# Mutating a nanobody against a Thoeris ThsB TIR-like protein

The target is a Thoeris protein ThsB TIR-like domain-containing protein from Pseudomonadota.

Target sequence: MSLHQVHVFISHSWTYSGHYKTISSWIFDNNWRFGQAVVDFRNYSVPETNPILDAPNDKMLKEAIHRQIARSHVIVIPTGMYTHYSKWIGKEIDGSVQFGKPILAVNLRGAQRTASVVGRAASDFVAWNSSSVVTGIWNLYNQ

Starting nanobody, numbered sequentially along the chain: DVQLQASGGGSVQAGGSLRLSCVASQNISDFDVMGWYRQVPGSQRERVALILISGSTNAGSVEGRFTISRDNAKNSIYLQMNNLKPEDSAVYYCRAISDDDYWGQGTQVTVSS

Folding the sequences together gives this model.
């Protein structure tokens, strides 16, 4: 039996958090094991209550996102409603590339434009379900 | 019910080429993502190449030797594999993603030195 702490950044829009809450509950509200590995997933997303999320300028938002990505092992980006993500997704992709963090894209039906942008940067894609998402994170962590 | 049929595997000498095909039981425009993975016994499946069906072609590359493509009229995707090496030997699976993950049965590629 081995113990692993895995830092996960989940992309989300503060104006629509249903996708974030679902993925967050799949990853963090369950006990996960992969063979002999016991995995403690830790949430390194930008928290809803962080005052920087109400920041009035683009630089403060970018710095907050990049700080959390730099501390993360795997970046999870749903291919959800692009217009709610537009100023966040660009910064998250740029930060992930800058800090060499793998991106797991989580496929949402009908999000074709977001899927294209994320797919160019993503290390892998998974379907929208708990086992696919959590297994995808574990696989990217171990690469 | 989605079915993916992979074919085109076989034995080839190092430096050779193979073209894998994956035919879907439905119009591939109904998927968001398709791609190829490979697996040797005892290892995890490894991503080889992905393509966004609605968007531009995203050819995956193993050192620039493999190219993914699609043919919507034939409900198919392809993997052109050039300059094959013994370490490319594996079972190759095609995959499709929409509201769920779908996997083909796989096709064996064996590269001899």
């Amino acid at each position: 039996m081995s113990l692993h702490q895995v830092h996960v950044f989940i992309s989300h829009s503060w104006t629509y958090s249903g996708h974030y809450k679902t993925i967050s509950s799949w990853i963090f509200d369950n006990n996960w094991r992969f063979g002999q590995a016991v995995v403690d997933f830790r949430n390194y997303s930008v928290p809803e209550t962080n005052p920087i999320l109400d920041a009035p300028n683009d630089k403060m938002l970018k710095e907050a996102i990049h700080r959390q990505i730099a501390r993360s092992h795997v970046i999870v980006i749903p291919t959800g409603m692009y217009t709610h993500y537009s100023k966040w997704i660009g910064k998250e992709i740029d930060g992930s590339v800058q800090f060499g963090k793998p991106i797991l894209a989580v496929n949402l039906r009908g999000a074709q434009r977001t899927a294209s942008v994320v797919g160019r940067a993503a290390s892998d894609f998974v379907a929208w379900n708990s086992s696919s998402v959590v297994t995808g994170i574990w696989n990217l962590y171990n690469q | 019910d989605v079915q993916l049929q992979a074919s085109g595997g076989g034995s080839v000498q190092a430096g050779g080429s193979l073209r894998l095909s994956c035919v879907a039981s439905q119009n591939i425009s109904d998927f968001d993502v398709m791609g190829w993975y490979r697996q040797v016994p005892g290892s995890q499946r490894e991503r080889v190449a992905l393509i966004l069906i609605s968007g531009s072609t995203n050819a995956g590359s193993v050192e620039g030797r493999f190219t993914i493509s699609r043919d919507n009229a034939k409900n198919s995707i392809y993997l052109q594999m050039n300059n094959l090496k013994p370490e490319d030997s594996a079972v190759y699976y095609c995959r499709a993603i929409s509201d769920d993950d779908y996997w083909g049965q796989g096709t064996q590629v064996t590269v001899s030195s």

All structures and binding effects here are computed rather than measured, and may be mistaken.

## Round 1

With p.Arg95Leu, predicted affinity decreases sharply. In the parent sequence, Arg95 of CDR3 forms a salt bridge with target Asp124 and a hydrogen bond to the backbone of Phe125, both on a strand. Leucine can do neither, which probably explains why the variant cannot be placed reliably on the target.

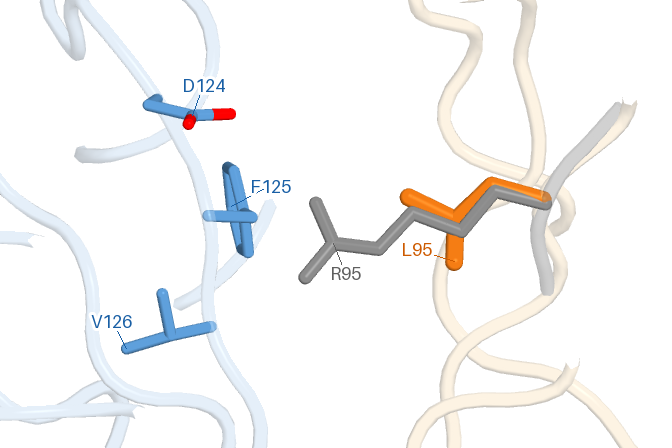
Close-up of p.Arg95Leu laid onto the parent's pose, with the old side chain gray, the new one orange, and target Asp124, Phe125 and Val126 blue. The close-ups each come from a single predicted structure, whose polar contacts are dashed; the text goes by what most predictions agree on, which may be fewer bonds.

## Round 2

The CDR2 pair p.Leu52Ser + p.Ser54Pro causes a large decrease in predicted affinity. Leu52 lies against target Ser116 and Phe125, while Ser54 only grazes Gln112. Serine offers much less nonpolar surface than leucine, and proline restricts the backbone. No convincing binding mode emerges, and either mutation could be responsible.

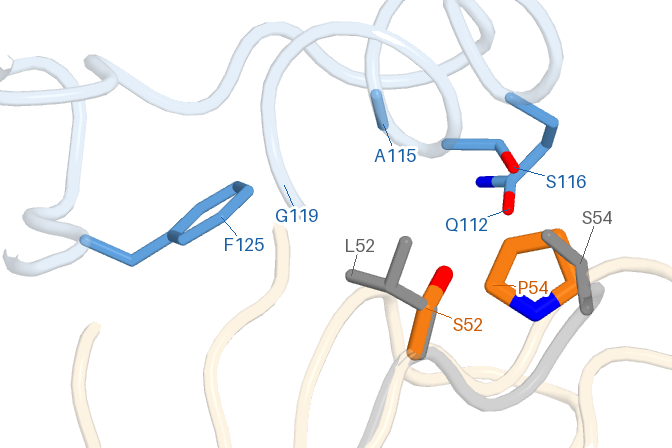
p.Leu52Ser + p.Ser54Pro laid onto the parent's pose, with target Gln112, Ser116 and Phe125.

## Round 3

Predicted affinity decreases steeply for p.Ile97Arg. Ile97 in CDR3 nestles against four target residues: Asn107, Phe125, Val126 and Ala127. A long, charged side chain seems a poor fit for this largely nonpolar patch, and the variant's position on the target becomes uncertain.

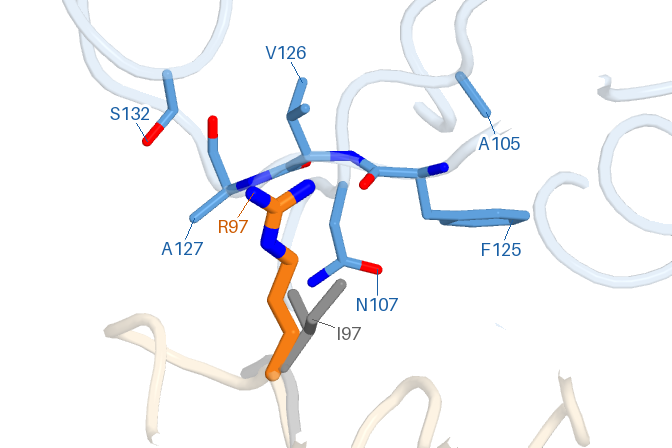
p.Ile97Arg laid onto the parent's pose, with target Asn107, Phe125, Val126 and Ala127.

## Round 4

In CDR1, p.Asp30Gln + p.Asp32Gly decreases predicted affinity. Asp30 uses its backbone to hydrogen-bond with target Arg109. Asp32 forms a salt bridge with that arginine and hydrogen bonds with Asn107 and Gln112. The variant has no dependable pose. I suspect the loss of Asp32, since glycine cannot replace its side-chain interactions, but the pair does not separate the two effects.

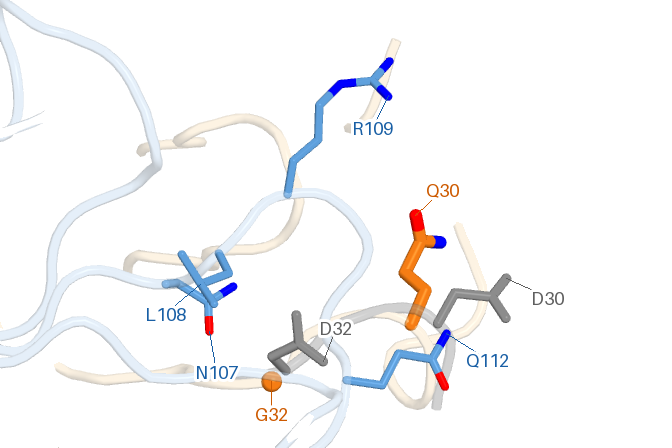
p.Asp30Gln + p.Asp32Gly near target Asn107, Arg109 and Gln112.

## Round 5

The mutation p.Ile97Thr brings a large decrease in predicted affinity. Threonine keeps isoleucine's branched shape but is shorter and carries a hydroxyl, and again no trustworthy pose results. Taken with the arginine variant, this suggests that the target patch around Phe125 and Val126 needs a well-fitting hydrophobic side chain.

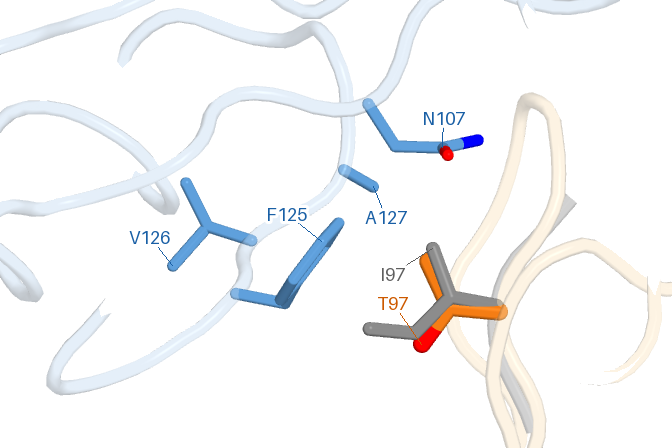
p.Ile97Thr laid onto the parent's pose, with target Asn107, Phe125, Val126 and Ala127.

## Round 6

With p.Asp30Glu + p.Ser98Arg, predicted affinity increases, and this variant becomes the parent sequence. Glu30 keeps the backbone hydrogen bond to target Arg109. In CDR3, Arg98 rests against Arg109 as serine did, but gives up a backbone hydrogen bond to target Asn107 and brings two positive charges together. Elsewhere, binder Asp99 loses contact with Arg109, and framework Gln44 gains a hydrogen bond to the backbone of target Asn139.

These contacts do not readily explain the gain. Arginines can stack, especially with acidic groups nearby to offset their charge, but neither mutation can be credited alone.

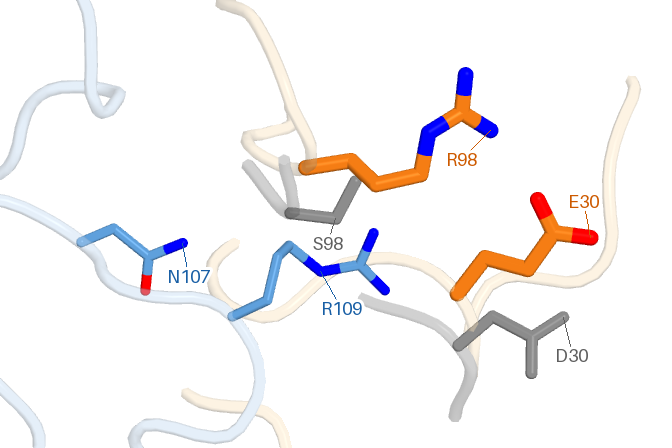
p.Asp30Glu + p.Ser98Arg beside target Asn107 and Arg109.

## Round 7

Predicted affinity decreases with p.Leu52Ile. In the current parent, Leu52 touches target Ala115 and Phe125, whereas isoleucine reaches only Ala115. Binder Asn58 also loses its hydrogen bonds to the backbone of target Gly119 and Ala122. The two side chains are equally large, so shape is the likely issue: leucine branches farther from the backbone, where it can meet the aromatic ring.

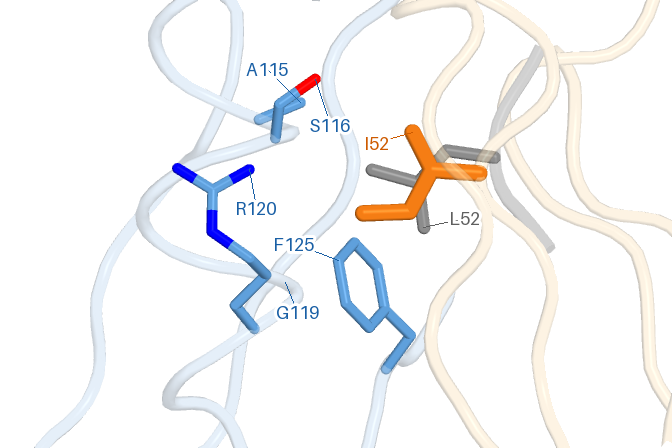
p.Leu52Ile with target Ala115, Gly119 and Phe125.

## Round 8

For p.Ser54Phe, the result is a decrease in predicted affinity. The phenylalanine lies against target Gln112, which serine hardly reaches. A large ring may gain little beside a polar side chain, though the contacts give no clear cause for the loss.

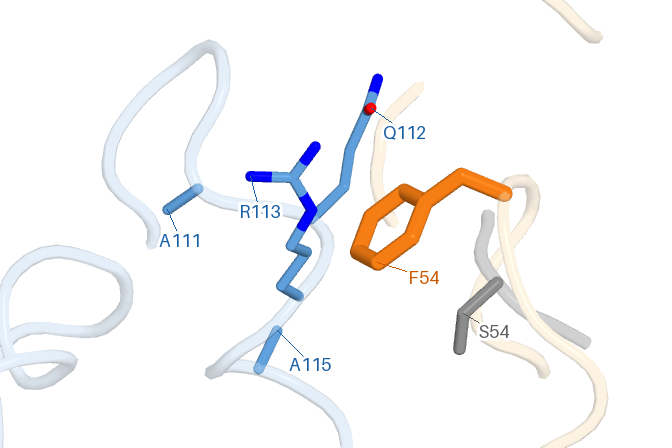
p.Ser54Phe beside target Gln112, Arg113 and Ala115.

## Round 9

Combining p.Asp32Ser + p.Arg98Tyr decreases predicted affinity by a wide margin. Ser32 still hydrogen-bonds to target Asn107 but loses aspartate's packing and its salt bridge with Arg109. Tyr98 also leaves Arg109, only brushing Asn107 and Gly110. Binder Asp101 gains a hydrogen bond to the backbone of target Ala127, apparently too little to make up for Arg109 losing two partners.

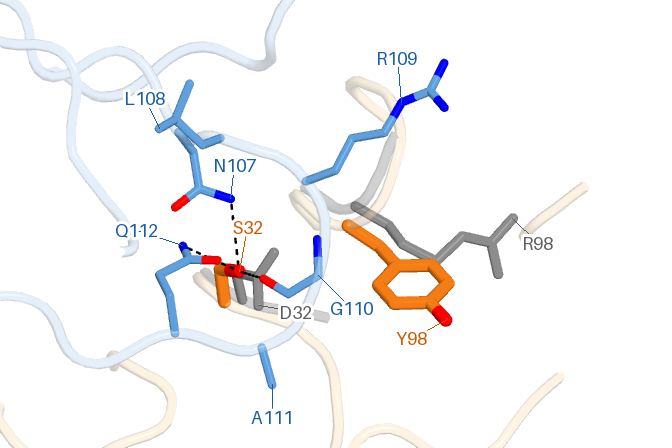
p.Asp32Ser + p.Arg98Tyr around target Asn107, Arg109 and Gly110.

## Round 10

On its own, p.Arg98Tyr decreases predicted affinity. Tyrosine gives up the contact with target Arg109 and just skims Gly110, while framework Arg47 loses a hydrogen bond to the backbone of target Ala122. Arginine's packing therefore seems worth its like-charge cost. The decrease is smaller than in round 9, which implicates p.Asp32Ser in the additional loss there.

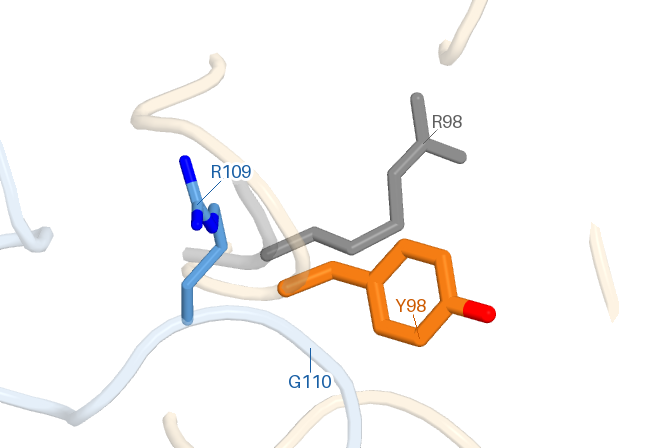
p.Arg98Tyr near target Arg109 and Gly110.

## Round 11

Predicted affinity decreases for p.Ser54Gly. Like serine, glycine makes only glancing contact with target Gln112. The differences lie farther away: binder Arg47 loses its hydrogen bond to the backbone of target Ala122, and Asn58 loses those to Gly119 and Ala122. A more flexible CDR2 might seat the nanobody differently.

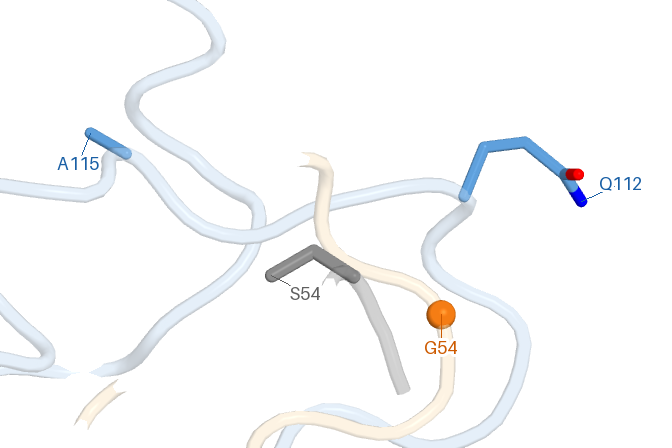
p.Ser54Gly near target Gln112 and Ala115.

## Round 12

A large decrease in predicted affinity follows p.Val33Phe + p.Arg95Trp. In the parent, Val33 of CDR1 sits against target Phe125, and Arg95 engages that residue's backbone and Asp124. Two bulky rings could crowd this spot, and tryptophan cannot form the salt bridge. The complex is no longer modelled with confidence. Since replacing Arg95 was already costly in round 1, this says little about Phe33 itself.

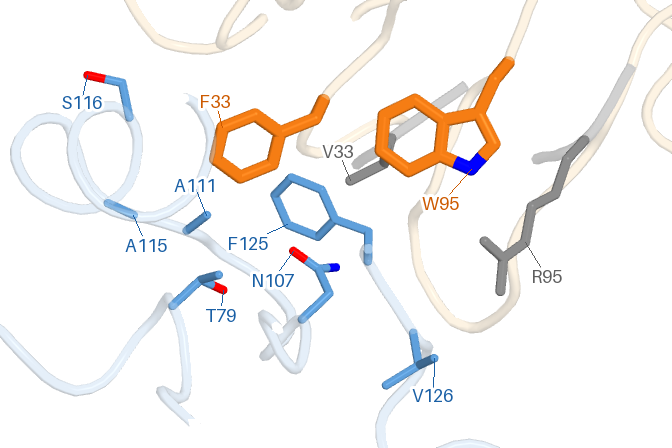
p.Val33Phe + p.Arg95Trp with target Asn107, Ser116, Phe125 and Val126.

## Round 13

The pair p.Leu50Asp + p.Arg95Lys decreases predicted affinity. Lysine preserves both the salt bridge to target Asp124 and the hydrogen bond to the Phe125 backbone. Asp50 in CDR2 still touches Phe125, but now presents a carboxylate to a nonpolar ring, a plausible penalty that this pair does not isolate.

Binder Asp100 and Asp101 gain hydrogen bonds to target Ser132 and the Ala127 backbone, respectively, while Gln44 and Asn58 lose theirs to the target's backbone. The pose survives, unlike with Leu95 or Trp95, consistent with a need for positive charge here.

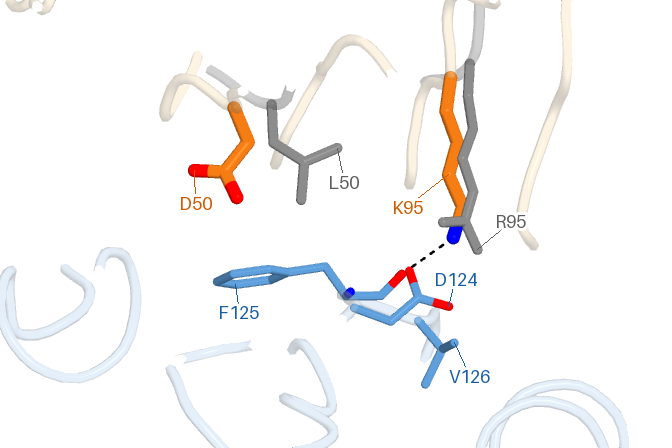
p.Leu50Asp + p.Arg95Lys against target Asp124, Phe125 and Val126.

## Round 14

With p.Ser54Gln, predicted affinity decreases. Glutamine trades serine's faint contact with target Gln112 for no lasting contact at all, and binder Gln44 and Asn58 lose their hydrogen bonds to the target's backbone. Aromatic, minimal and longer polar replacements have each done worse than serine, so its role may be to maintain the shape of CDR2.

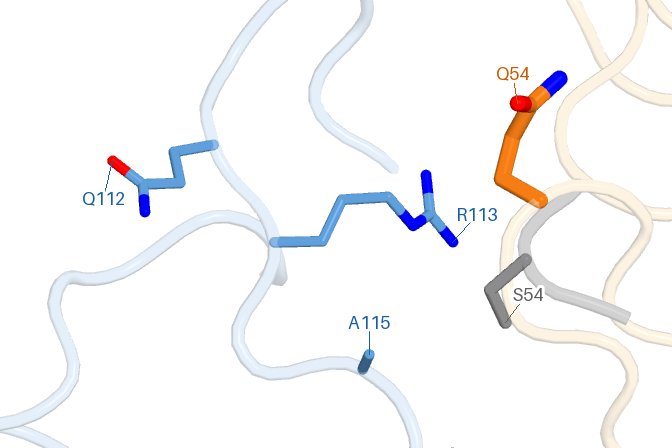
p.Ser54Gln near target Gln112, Arg113 and Ala115.

## Round 15

The CDR1 mutation p.Ser29Phe decreases predicted affinity. Neither side chain makes a persistent contact with the target, so the interface does not account for this result. An indirect effect on the loop is possible.

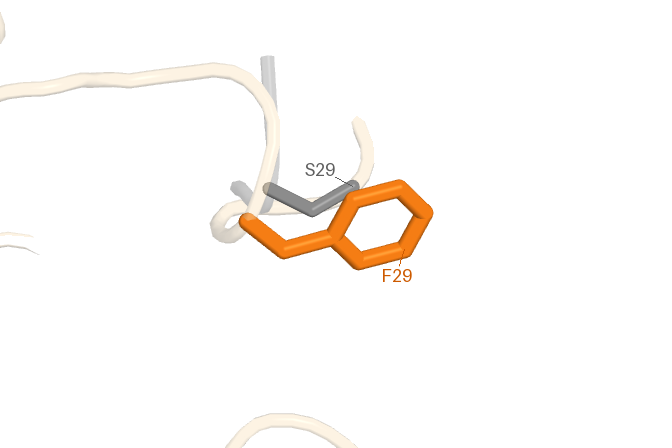
p.Ser29Phe, with no target residue close enough to be drawn.

## Round 16

Predicted affinity increases with p.Ser56Ile, which is carried into the parent sequence. Ser56 in CDR2 scarcely reaches target Ser116, whereas isoleucine settles against both Ser116 and Gly119 on a helix. These small residues leave room for a nonpolar side chain to approach closely. The added packing appears to outweigh the loss of binder Arg47's hydrogen bond to the backbone of target Ala122.

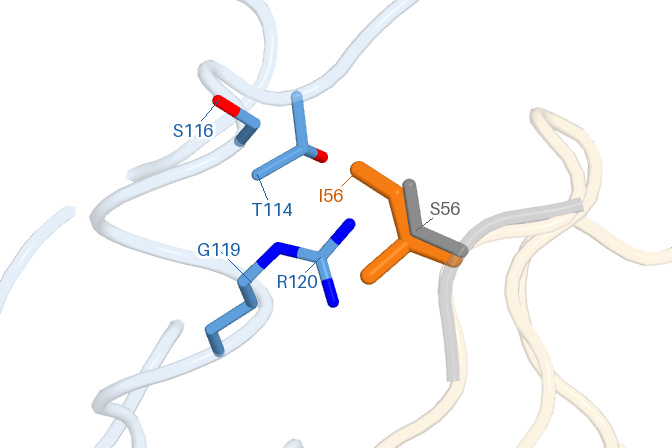
p.Ser56Ile against target Ser116 and Gly119.

## Round 17

For p.Asp101Glu, predicted affinity increases, and the mutation is kept. Asp101 in CDR3 hydrogen-bonds to target Ser132. Glutamate instead lies along Val126 and Ala127 and hydrogen-bonds to the Ala127 backbone. The charge is unchanged, so the extra methylene probably supplies the reach to combine packing with a polar contact on the strand.

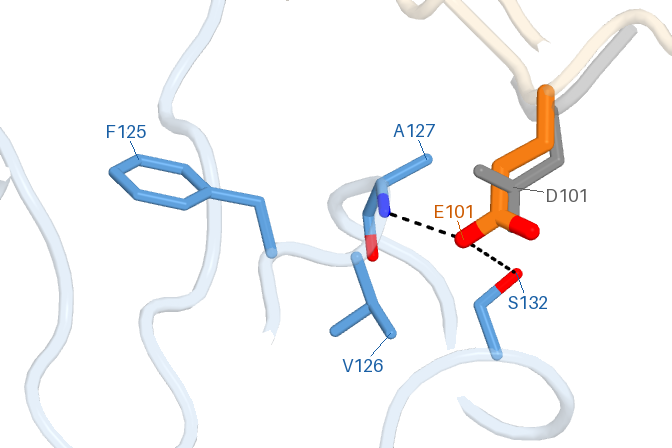
p.Asp101Glu with target Val126, Ala127 and Ser132.

## What the predictions favor

The best design carries p.Asp30Glu + p.Ser56Ile + p.Ser98Arg + p.Asp101Glu. Its predicted affinity is greatly increased over the start, and its interface is modelled with confidence.

Best sequence: DVQLQASGGGSVQAGGSLRLSCVASQNISEFDVMGWYRQVPGSQRERVALILISGITNAGSVEGRFTISRDNAKNSIYLQMNNLKPEDSAVYYCRAIRDDEYWGQGTQVTVSS

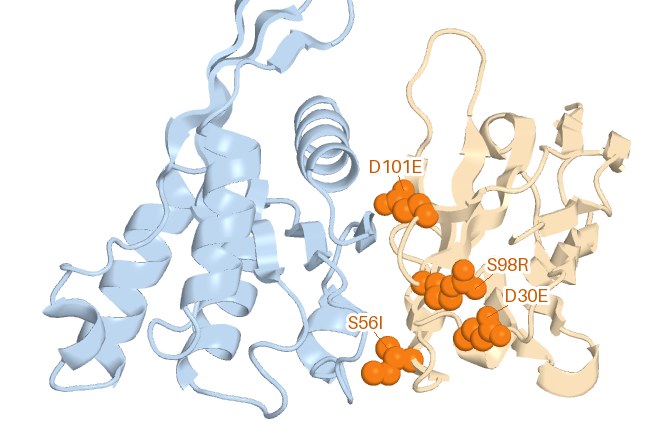
The whole complex, with the target pale blue, the nanobody pale orange and the side chains that differ from the start as orange spheres.

The predictions center on the target strand from Asp124 to Ala127. They favor a positive side chain at binder position 95, with arginine the best supported, to pair with Asp124 and bond to the Phe125 backbone. Around Phe125 they favor aliphatic side chains, namely binder Val33, Leu50, Leu52 and Ile97, with the most direct evidence for the last two. Glu101 extends the contact along the same strand.

At the target's Asn107–Arg109 loop, the preference is for an acid at binder position 32 and for arginine over tyrosine at 98, with Glu30 bonding through its backbone. On the helix, target Ser116 and Gly119 suit a hydrophobic partner such as Ile56. Binder Tyr37, Gln44, Arg47 and Asn58 add hydrogen bonds, though none is tested by mutation.

The changes to avoid are removing the charge at binder position 95 or 32, putting a polar or charged residue at 97, altering leucine's shape at 52, and replacing Ser54. Aromatic bulk at the margins, at 29 or 54, also lowers predicted affinity. This target appears to favor a binder that keeps its two salt bridges and adds close-fitting packing beside them.